# Reading the interface of a minibinder for a CHAT domain protein

The starting design is a 63-residue minibinder that rests two helices against a CHAT domain-containing protein from Cyanobacteriota.

Target sequence, possibly one domain of the protein: MSNNMLVKTILLIAANPKNTSQLRLDEEVREIDEGLRRANKREQFKLEQKWAVRSRDFYRAILDYQPQIVHFCGHGAGENGIVLEDETGQAVFVQADALSSMFKLFARKGVECVLLNACYSEVQAEAISQHINYVIGMTQTIGDKAAINFSVAFYDALGSGEEVEFAFELGCSQIIGLKEHLTPVLKKKR

Starting binder: QPPFSRAAFDRLLVKALRYARRKRGGRPLSLEQENKVLRIVGEINARFPPEEREAQLDRVADV

This is the structural model for those sequences.
Amino acid sequence: MSNNMLVKTILLIAANPKNTSQLRLDEEVREIDEGLRRANKREQFKLEQKWAVRSRDFYRAILDYQPQIVHFCGHGAGENGIVLEDETGQAVFVQADALSSMFKLFARKGVECVLLNACYSEVQAEAISQHINYVIGMTQTIGDKAAINFSVAFYDALGSGEEVEFAFELGCSQIIGLKEHLTPVLKKKR
Amino acid sequence: QPPFSRAAFDRLLVKALRYARRKRGGRPLSLEQENKVLRIVGEINARFPPEEREAQLDRVADV
Repeated sequence: MSNNMLVKTILLIAANPKNTSQLRLDEEVREIDEGLRRANKREQFKLEQKWAVRSRDFYRAILDYQPQIVHFCGHGAGENGIVLEDETGQAVFVQADALSSMFKLFARKGVECVLLNACYSEVQAEAISQHINYVIGMTQTIGDKAAINFSVAFYDALGSGEEVEFAFELGCSQIIGLKEHLTPVLKKKR
Repeated sequence: QPPFSRAAFDRLLVKALRYARRKRGGRPLSLEQENKVLRIVGEINARFPPEEREAQLDRVADV
């Protein structure tokens, strides 16, 4: 049987501006990369990373890499948005309306899944899910360990050939011991 | 824990944003006001131990 394999690109966007708390973003990225390198389907995935991201870097990275999966790691503030950098490296908010407008366009360019690994990101996830098939956000705060363990399990499942819904459930299962398994939420496009 | 506390920082930030909005009678903050709250929360996080930080939230009352 002939099998023409398509490579899915995971774009990791990391923002930890100097006027915010330090995060273990390098650990999160490294653990995800290690899991994918070990996976049975590792050749079906490519991991791209952008650090110290301003708003224009975010959409530029999506244009440049044409990812199917966009993963944001950083801070979040509920209605006020997720946190990116300005031109001086200081924190600025990017709100749900801006993200929704951007991902409305990028849905046509192959983005299928967005994971917002940021506290209080459910509002942004809901807004993005108007356009993107699967969006993961956090309903409340999520601890650093839970954020990493969820993401690692999620990508381990994808790298083994599972679909997004299974990967999400596995991610939640791996943070039950931390009592944070109800914090991640999966929003599906209507 | 310090300096790695995603949940603690973001919780403080959300509380600060809510407090500032409440001091304005519930009206939405402008983006500039929100960014000022962010800056102040960053200063609180850098200057005070975790257990004292919420006591500093009145610093955002006049953004």

The binder's first helix lies across target loops bearing His75, Tyr120 and Thr141, with its front end beside target Asp144. The second helix covers the target strand running from Ala91 to Phe93. All structures and binding effects here are computed predictions, not laboratory measurements.

Each mutant is made from, and compared with, the working design, meaning the best one so far.

## Glu34 to Lys

Binder Glu34, in the second helix, hydrogen bonds to target Asn80 and Gln95 and leans on Phe93. What happens when lysine reverses its charge?

Result: The mutation is predicted to be very harmful and is dropped. No reliable binding pose emerges, so there are no contacts to explain why.

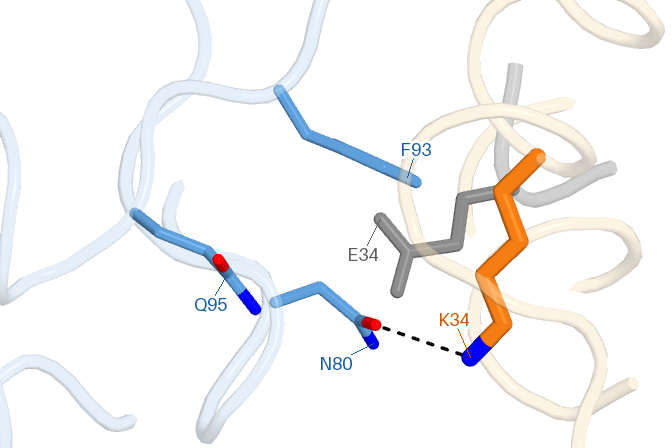
Glu34 to Lys, with the old side chain gray, the new one orange, and target Asn80, Phe93 and Gln95 blue. Dashes in these pictures mark polar contacts in a single prediction; the text follows the consensus of the predictions, so the two can differ.

## Phe9 to Met

In the first helix, binder Phe9 rests against target Thr20, Ser21 and His75. How does flexible methionine compare with the ring?

Result: The swap is predicted to be harmless, but offers no advantage, so Phe9 stays. Methionine touches the same residues, suggesting that this spot needs nonpolar bulk more than aromaticity.

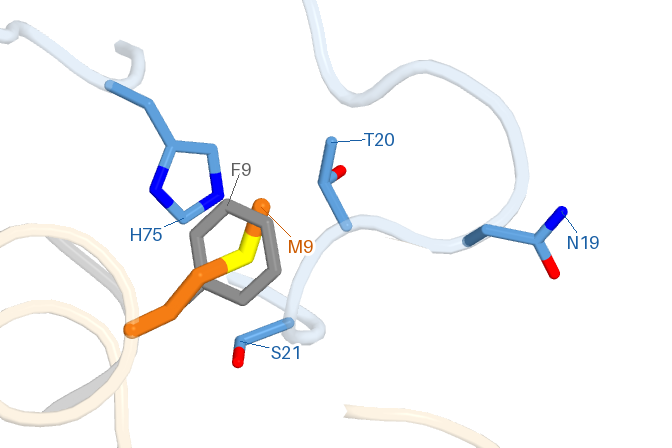
Phe9 to Met beside target Thr20, Ser21 and His75.

## Arg6 to Lys, Leu13 to Gln and Leu17 to Phe

Binder Arg6 forms salt bridges with target Glu28 and Asp144. Further along the first helix, Leu13 touches target Ala77 and Phe93, and binder Leu17 touches target Asn80 and Phe93. What do lysine, glutamine and phenylalanine do here?

Result: Together they are predicted to be harmful, and none is kept. Lys6 lacks the salt bridges, Gln13 trades its packing for a hydrogen bond to the target's Gly76 backbone, and Phe17 keeps leucine's partners. Either loss could matter, but the effects cannot be separated.

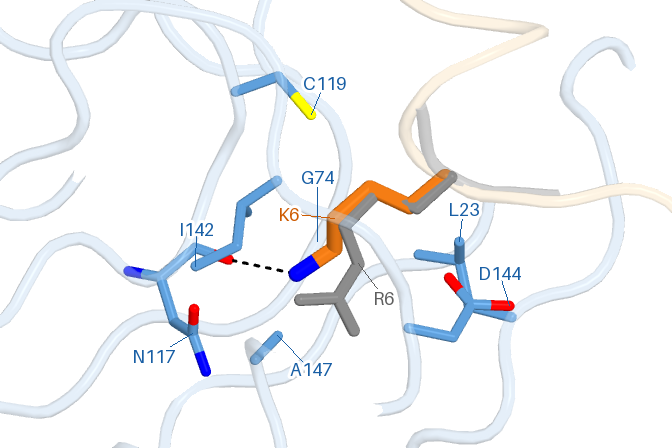
Arg6 to Lys among target Leu23, Asn117, Cys119 and Asp144.

## Leu17 to Ile

Binder Leu17 sits against target Asn80 and Phe93. Does switching to its isomer, isoleucine, make a difference?

Result: This small change is predicted to be very harmful, leaving no dependable pose, and Leu17 stays. Isoleucine branches closer to the backbone, which may suit the helix or the local packing less well.

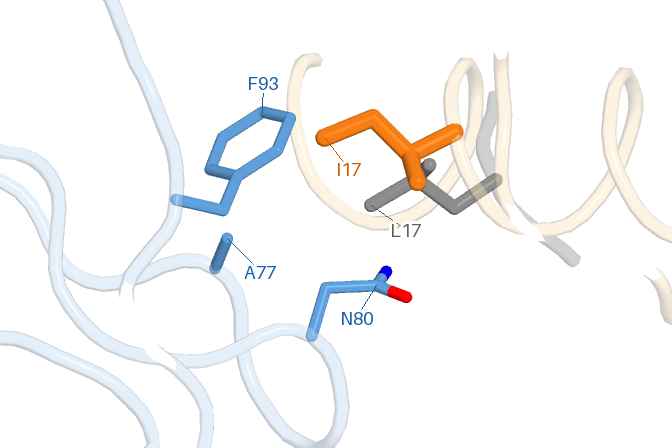
Leu17 to Ile near target Ala77, Asn80 and Phe93.

## Asp10 to Thr

Binder Asp10, in the first helix, hydrogen bonds to target His75 and the Gly76 backbone while nestling against Cys119 and Tyr120. How does uncharged threonine fare?

Result: It is predicted to be harmless, with no clear gain, so Asp10 remains. Thr10 loses target His75, keeps the Gly76 bond and touches Thr141. New contacts between the second helix and target Asn19 may offset the losses.

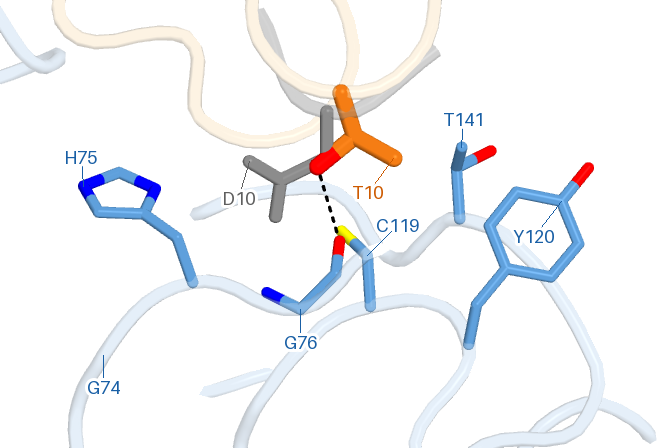
Asp10 to Thr with target His75, Gly76, Tyr120 and Thr141.

## Phe4 to His, Ala7 to Leu and Leu13 to Tyr

Phe4, in the binder's opening loop, touches target Gln22 and Arg24. Binder Ala7 meets target Thr141, and binder Leu13 meets target Ala77 and Phe93. What if they become histidine, leucine and tyrosine?

Result: The combination is predicted to be very harmful and is discarded. The binder cannot be placed with confidence. Larger side chains at positions 7 and 13 might crowd the interface, though no single mutation can be blamed.

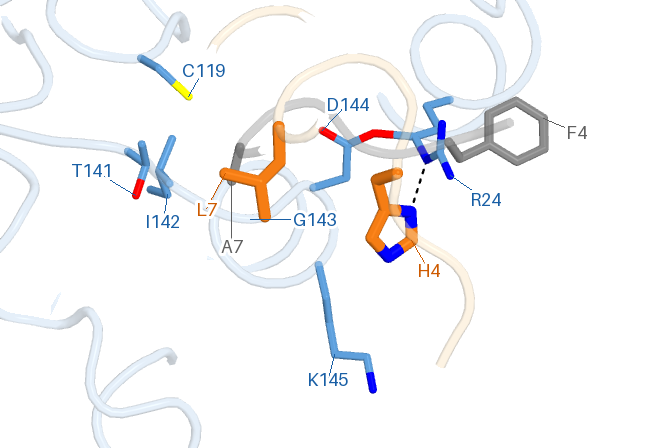
Ala7 to Leu and Phe4 to His near target Arg24, Thr141 and Asp144.

## Pro3 to Arg

Pro3, also in the binder's opening loop, has no consistent contact with the target. Does an arginine here matter?

Result: The mutation is predicted to be helpful, and Arg3 joins the working design. It has no lasting target partner either, but hydrogen bonds appear from binder Ser5, Arg6 and Asn45 to target Ser21, Asn117 and Asn19, respectively. Removing a rigid proline may let the loop settle differently.

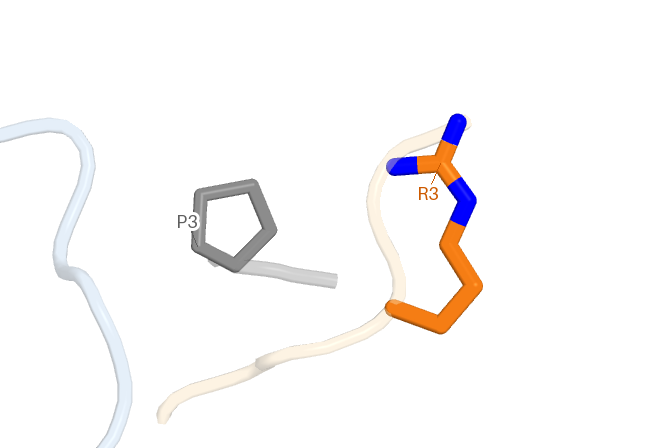
Pro3 to Arg, with the old binder overlaid on the new pose and no target residue near enough to draw.

## Leu38 to His

From the second helix, binder Leu38 covers target Val83, Ala91, Val92 and Phe93. What does histidine do on this patch?

Result: Histidine is predicted to be harmful, so Leu38 stays. His38 hydrogen bonds to target Thr20 but retains only Ala91 from the original patch. The polar contact apparently does not repay the lost hydrophobic packing.

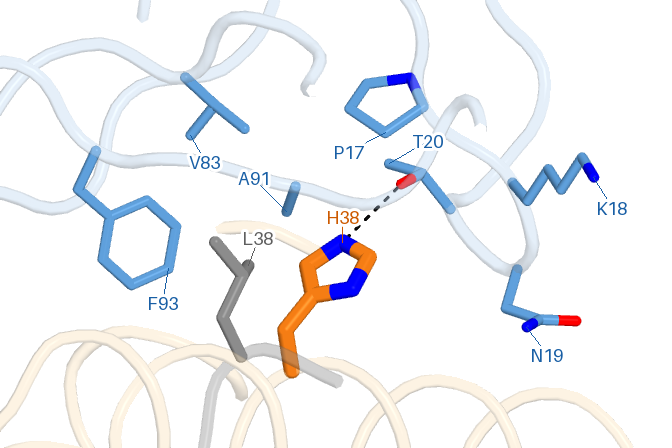
Leu38 to His among target Thr20, Val83, Ala91 and Phe93.

## Asp10 to Glu

Binder Asp10 bonds to target His75 and the Gly76 backbone. What happens when glutamate carries the same charge one carbon further out?

Result: The extension is predicted to be very harmful and is rejected. No trustworthy pose is found. Since short threonine fits here, length is a plausible cause.

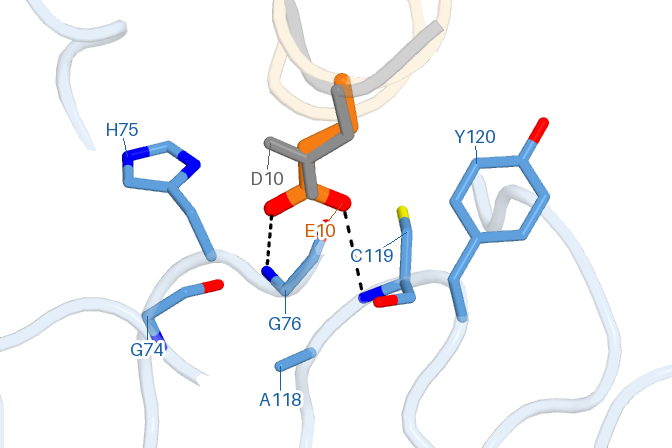
Asp10 to Glu beside target His75, Gly76, Cys119 and Tyr120.

## Arg6 to Asp

Binder Arg6 pairs with target Glu28 and Asp144, hydrogen bonds to Asn117, and lies along Leu23 and Cys119. How does aspartate compare?

Result: Predicted to be very harmful, this mutant has no convincing pose and is set aside. A short, negative side chain probably cannot reach arginine's partners and may be repelled by the target's acids.

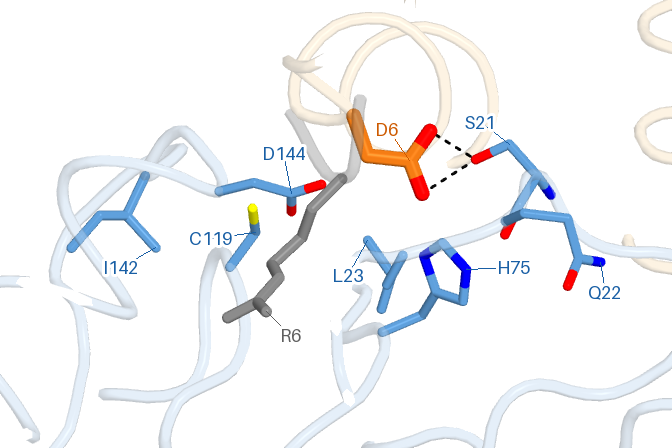
Arg6 to Asp near target Leu23, Cys119 and Asp144.

## Arg6 to Tyr

Binder Arg6 offers both charge, toward target Glu28 and Asp144, and packing, against Leu23 and Cys119. What about a large, neutral tyrosine?

Result: Tyrosine is predicted to be harmful, though less so than aspartate, and Arg6 remains. The ring touches target Ser21, Gln22, Leu23, Gly74, His75 and Asp144, but the salt bridges and the bonding to Asn117 disappear. Packing seems an incomplete substitute for them.

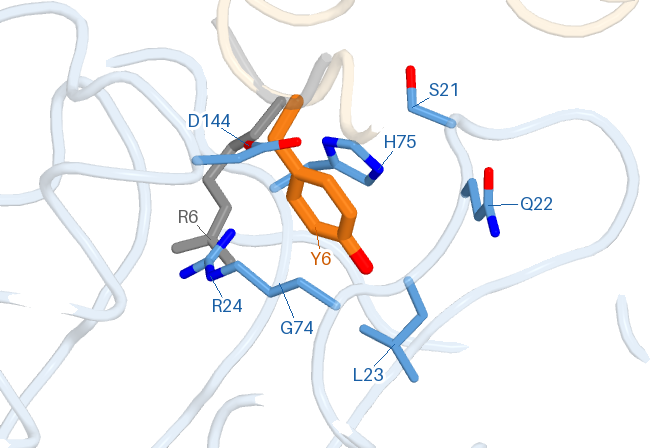
Arg6 to Tyr with target Ser21, Leu23, His75 and Asp144.

## Asp10 to Thr, with Arg3 present

Binder Asp10 still bonds to target His75 and Gly76, but the working design now carries Arg3. How does threonine fare in this setting?

Result: This time it is predicted to be harmful, and Asp10 is retained. Thr10 makes the same contacts as before, again without target His75. Binder Arg6 also loses a recently gained hydrogen bond to target Asn117, which may contribute to the different outcome.

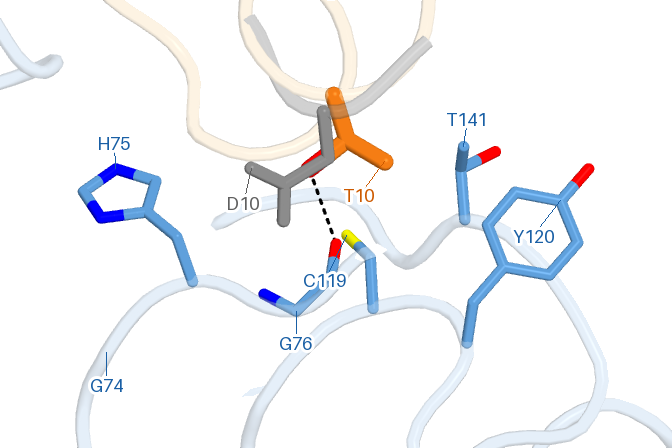
Asp10 to Thr beside target His75, Gly76, Cys119 and Thr141.

## Phe9 to Leu, Leu38 to Glu and Glu43 to Ala

Binder Phe9 meets target Thr20, Ser21 and His75, and binder Leu38 covers the patch around target Val92. Glu43, in the binder's second helix, only grazes target Asn19. What follows when they become leucine, glutamate and alanine?

Result: The trio is predicted to be very harmful, yields no reliable pose and is dropped. Placing a charge on the hydrophobic patch is a reasonable suspect, but this mutant does not isolate it.

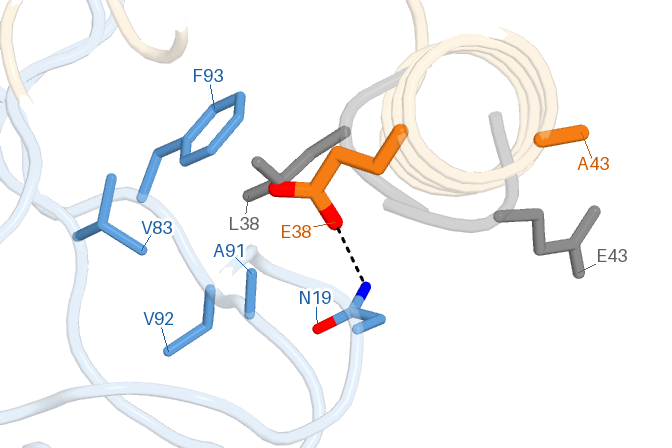
Leu38 to Glu and Glu43 to Ala near target Asn19, Val83, Val92 and Phe93.

## Glu34 to Lys, with Arg3 present

Binder Glu34 still bonds to target Asn80 and Gln95 and touches Phe93. What does lysine do in the current working design?

Result: Now it is predicted to be helpful, and Lys34 is carried forward. It keeps the bond to target Asn80 and the packing on Phe93, but lets go of Gln95. The contacts do not explain the reversal. The two lysine mutants differ only at binder position 3, so the prediction appears sensitive to context.

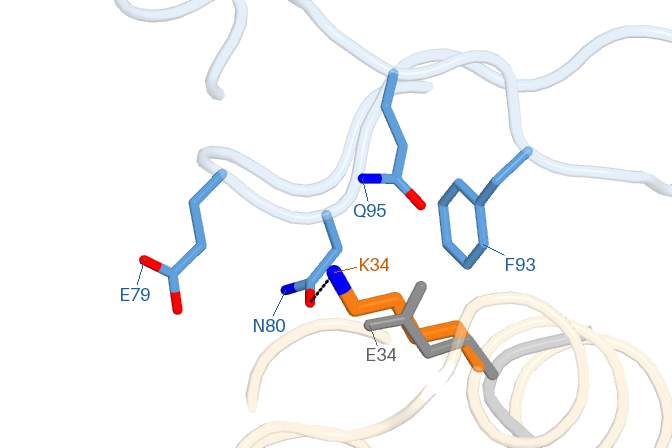
Glu34 to Lys with target Glu79, Asn80, Phe93 and Gln95.

## Gln1 to Gly

Gln1, at the binder's tip, makes no regular contact with the target. Does removing its side chain change anything?

Result: Glycine is predicted to be harmless but no better, so Gln1 stays. The contacts are unchanged, as one might expect for a free chain end.

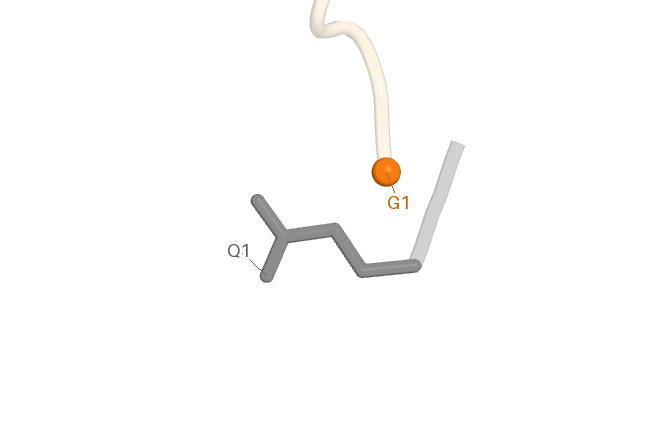
Gln1 to Gly, with the old binder superimposed on the new pose and no target residue within drawing range.

## Arg6 to Ile, Asn35 to Tyr and Ala46 to Phe

Binder Arg6 engages target Glu28, Asn117 and Asp144. In the second helix, Asn35 touches target Val92 and bonds to the Phe93 backbone, while binder Ala46 touches target Asn19. How do isoleucine, tyrosine and phenylalanine compare?

Result: The set is predicted to be very harmful and is not kept. Ile6 lies against target Gln22, Arg24, Leu25 and His75 without salt bridges. Tyr35 touches the strand but loses the backbone bond, and Phe46 finds no steady partner. Binder Leu13 also leaves target Ala77 and Phe93, suggesting that the mutations jointly unseat the first helix.

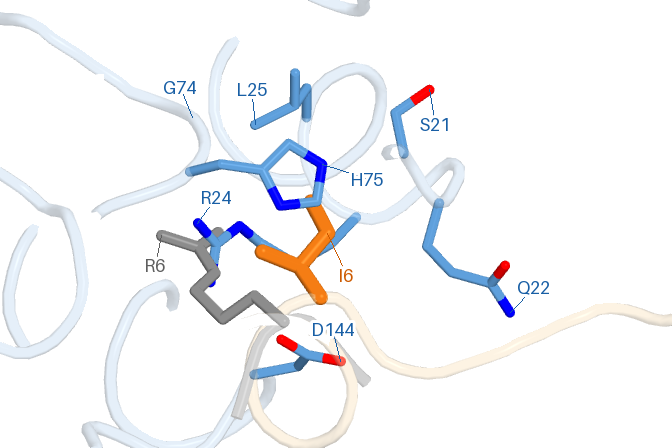
Arg6 to Ile among target Gln22, Arg24, Leu25, His75 and Asp144.

## Phe4 to Met, Leu12 to Phe and Asn45 to Asp

Binder Phe4 touches target Gln22, while Leu12 in the binder's first helix has no stable target contact. Asn45, in its second helix, bonds to the target's Asn19 backbone. What do methionine, phenylalanine and aspartate bring?

Result: Together they are predicted to be helpful, and all enter the working design. The Met4 backbone bonds to target Ser21, which Asp45 only brushes, and Phe12 stays off the interface. Binder Ser5 loses its bond to that serine, and binder Arg6 gains target His75 while giving up Glu28 and Cys119. These mixed changes do not clearly explain the gain, and no one mutation can be credited.

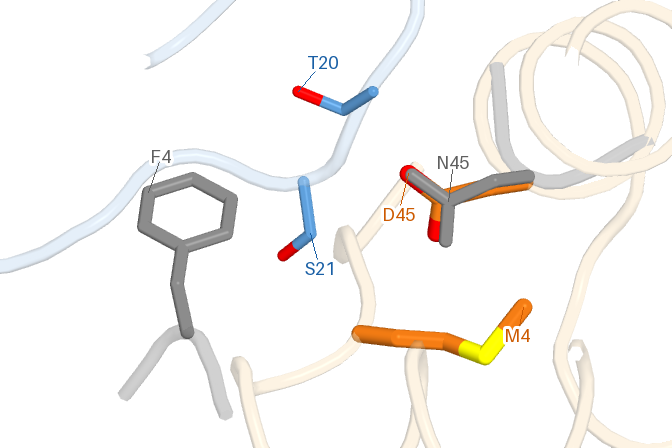
Phe4 to Met and Asn45 to Asp near target Thr20 and Ser21, with the old binder overlaid on the new pose.

## The final design

The best design overall carries Pro3 to Arg, Phe4 to Met, Leu12 to Phe, Glu34 to Lys and Asn45 to Asp. It is predicted to be far better than the start, with a confidently modelled interface.

Final binder: QPRMSRAAFDRFLVKALRYARRKRGGRPLSLEQKNKVLRIVGEIDARFPPEEREAQLDRVADV

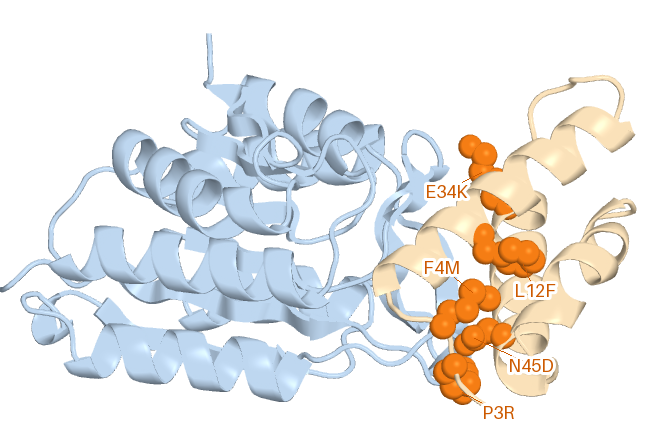
The final complex, with the target pale blue, the binder pale orange and the side chains that differ from the start as orange spheres.

## What this target wants from a binder

The predictions favor polar anchors on the binder's first helix. Arginine at position 6 reaches target Asp144 and the Asn117 backbone, and every mutant replacing it is predicted to be harmful. Aspartate at position 10 bonds to target His75 and Gly76. Threonine there is at best neutral, and the longer glutamate is strongly disfavored.

Around these anchors, the predictions favor nonpolar packing: phenylalanine or methionine at position 9, and leucines at 17 and 38 against target Phe93 and its neighbors. Binder Leu13 shares that surface, although it is never changed alone. They argue against an acid at 6, isoleucine at 17 and polar side chains at 38.

The predicted gains leave all these residues in place and arise elsewhere, including the opening loop. Lysine at 34 is favored only with Arg3 present, so a mutation is best judged in the design that will carry it.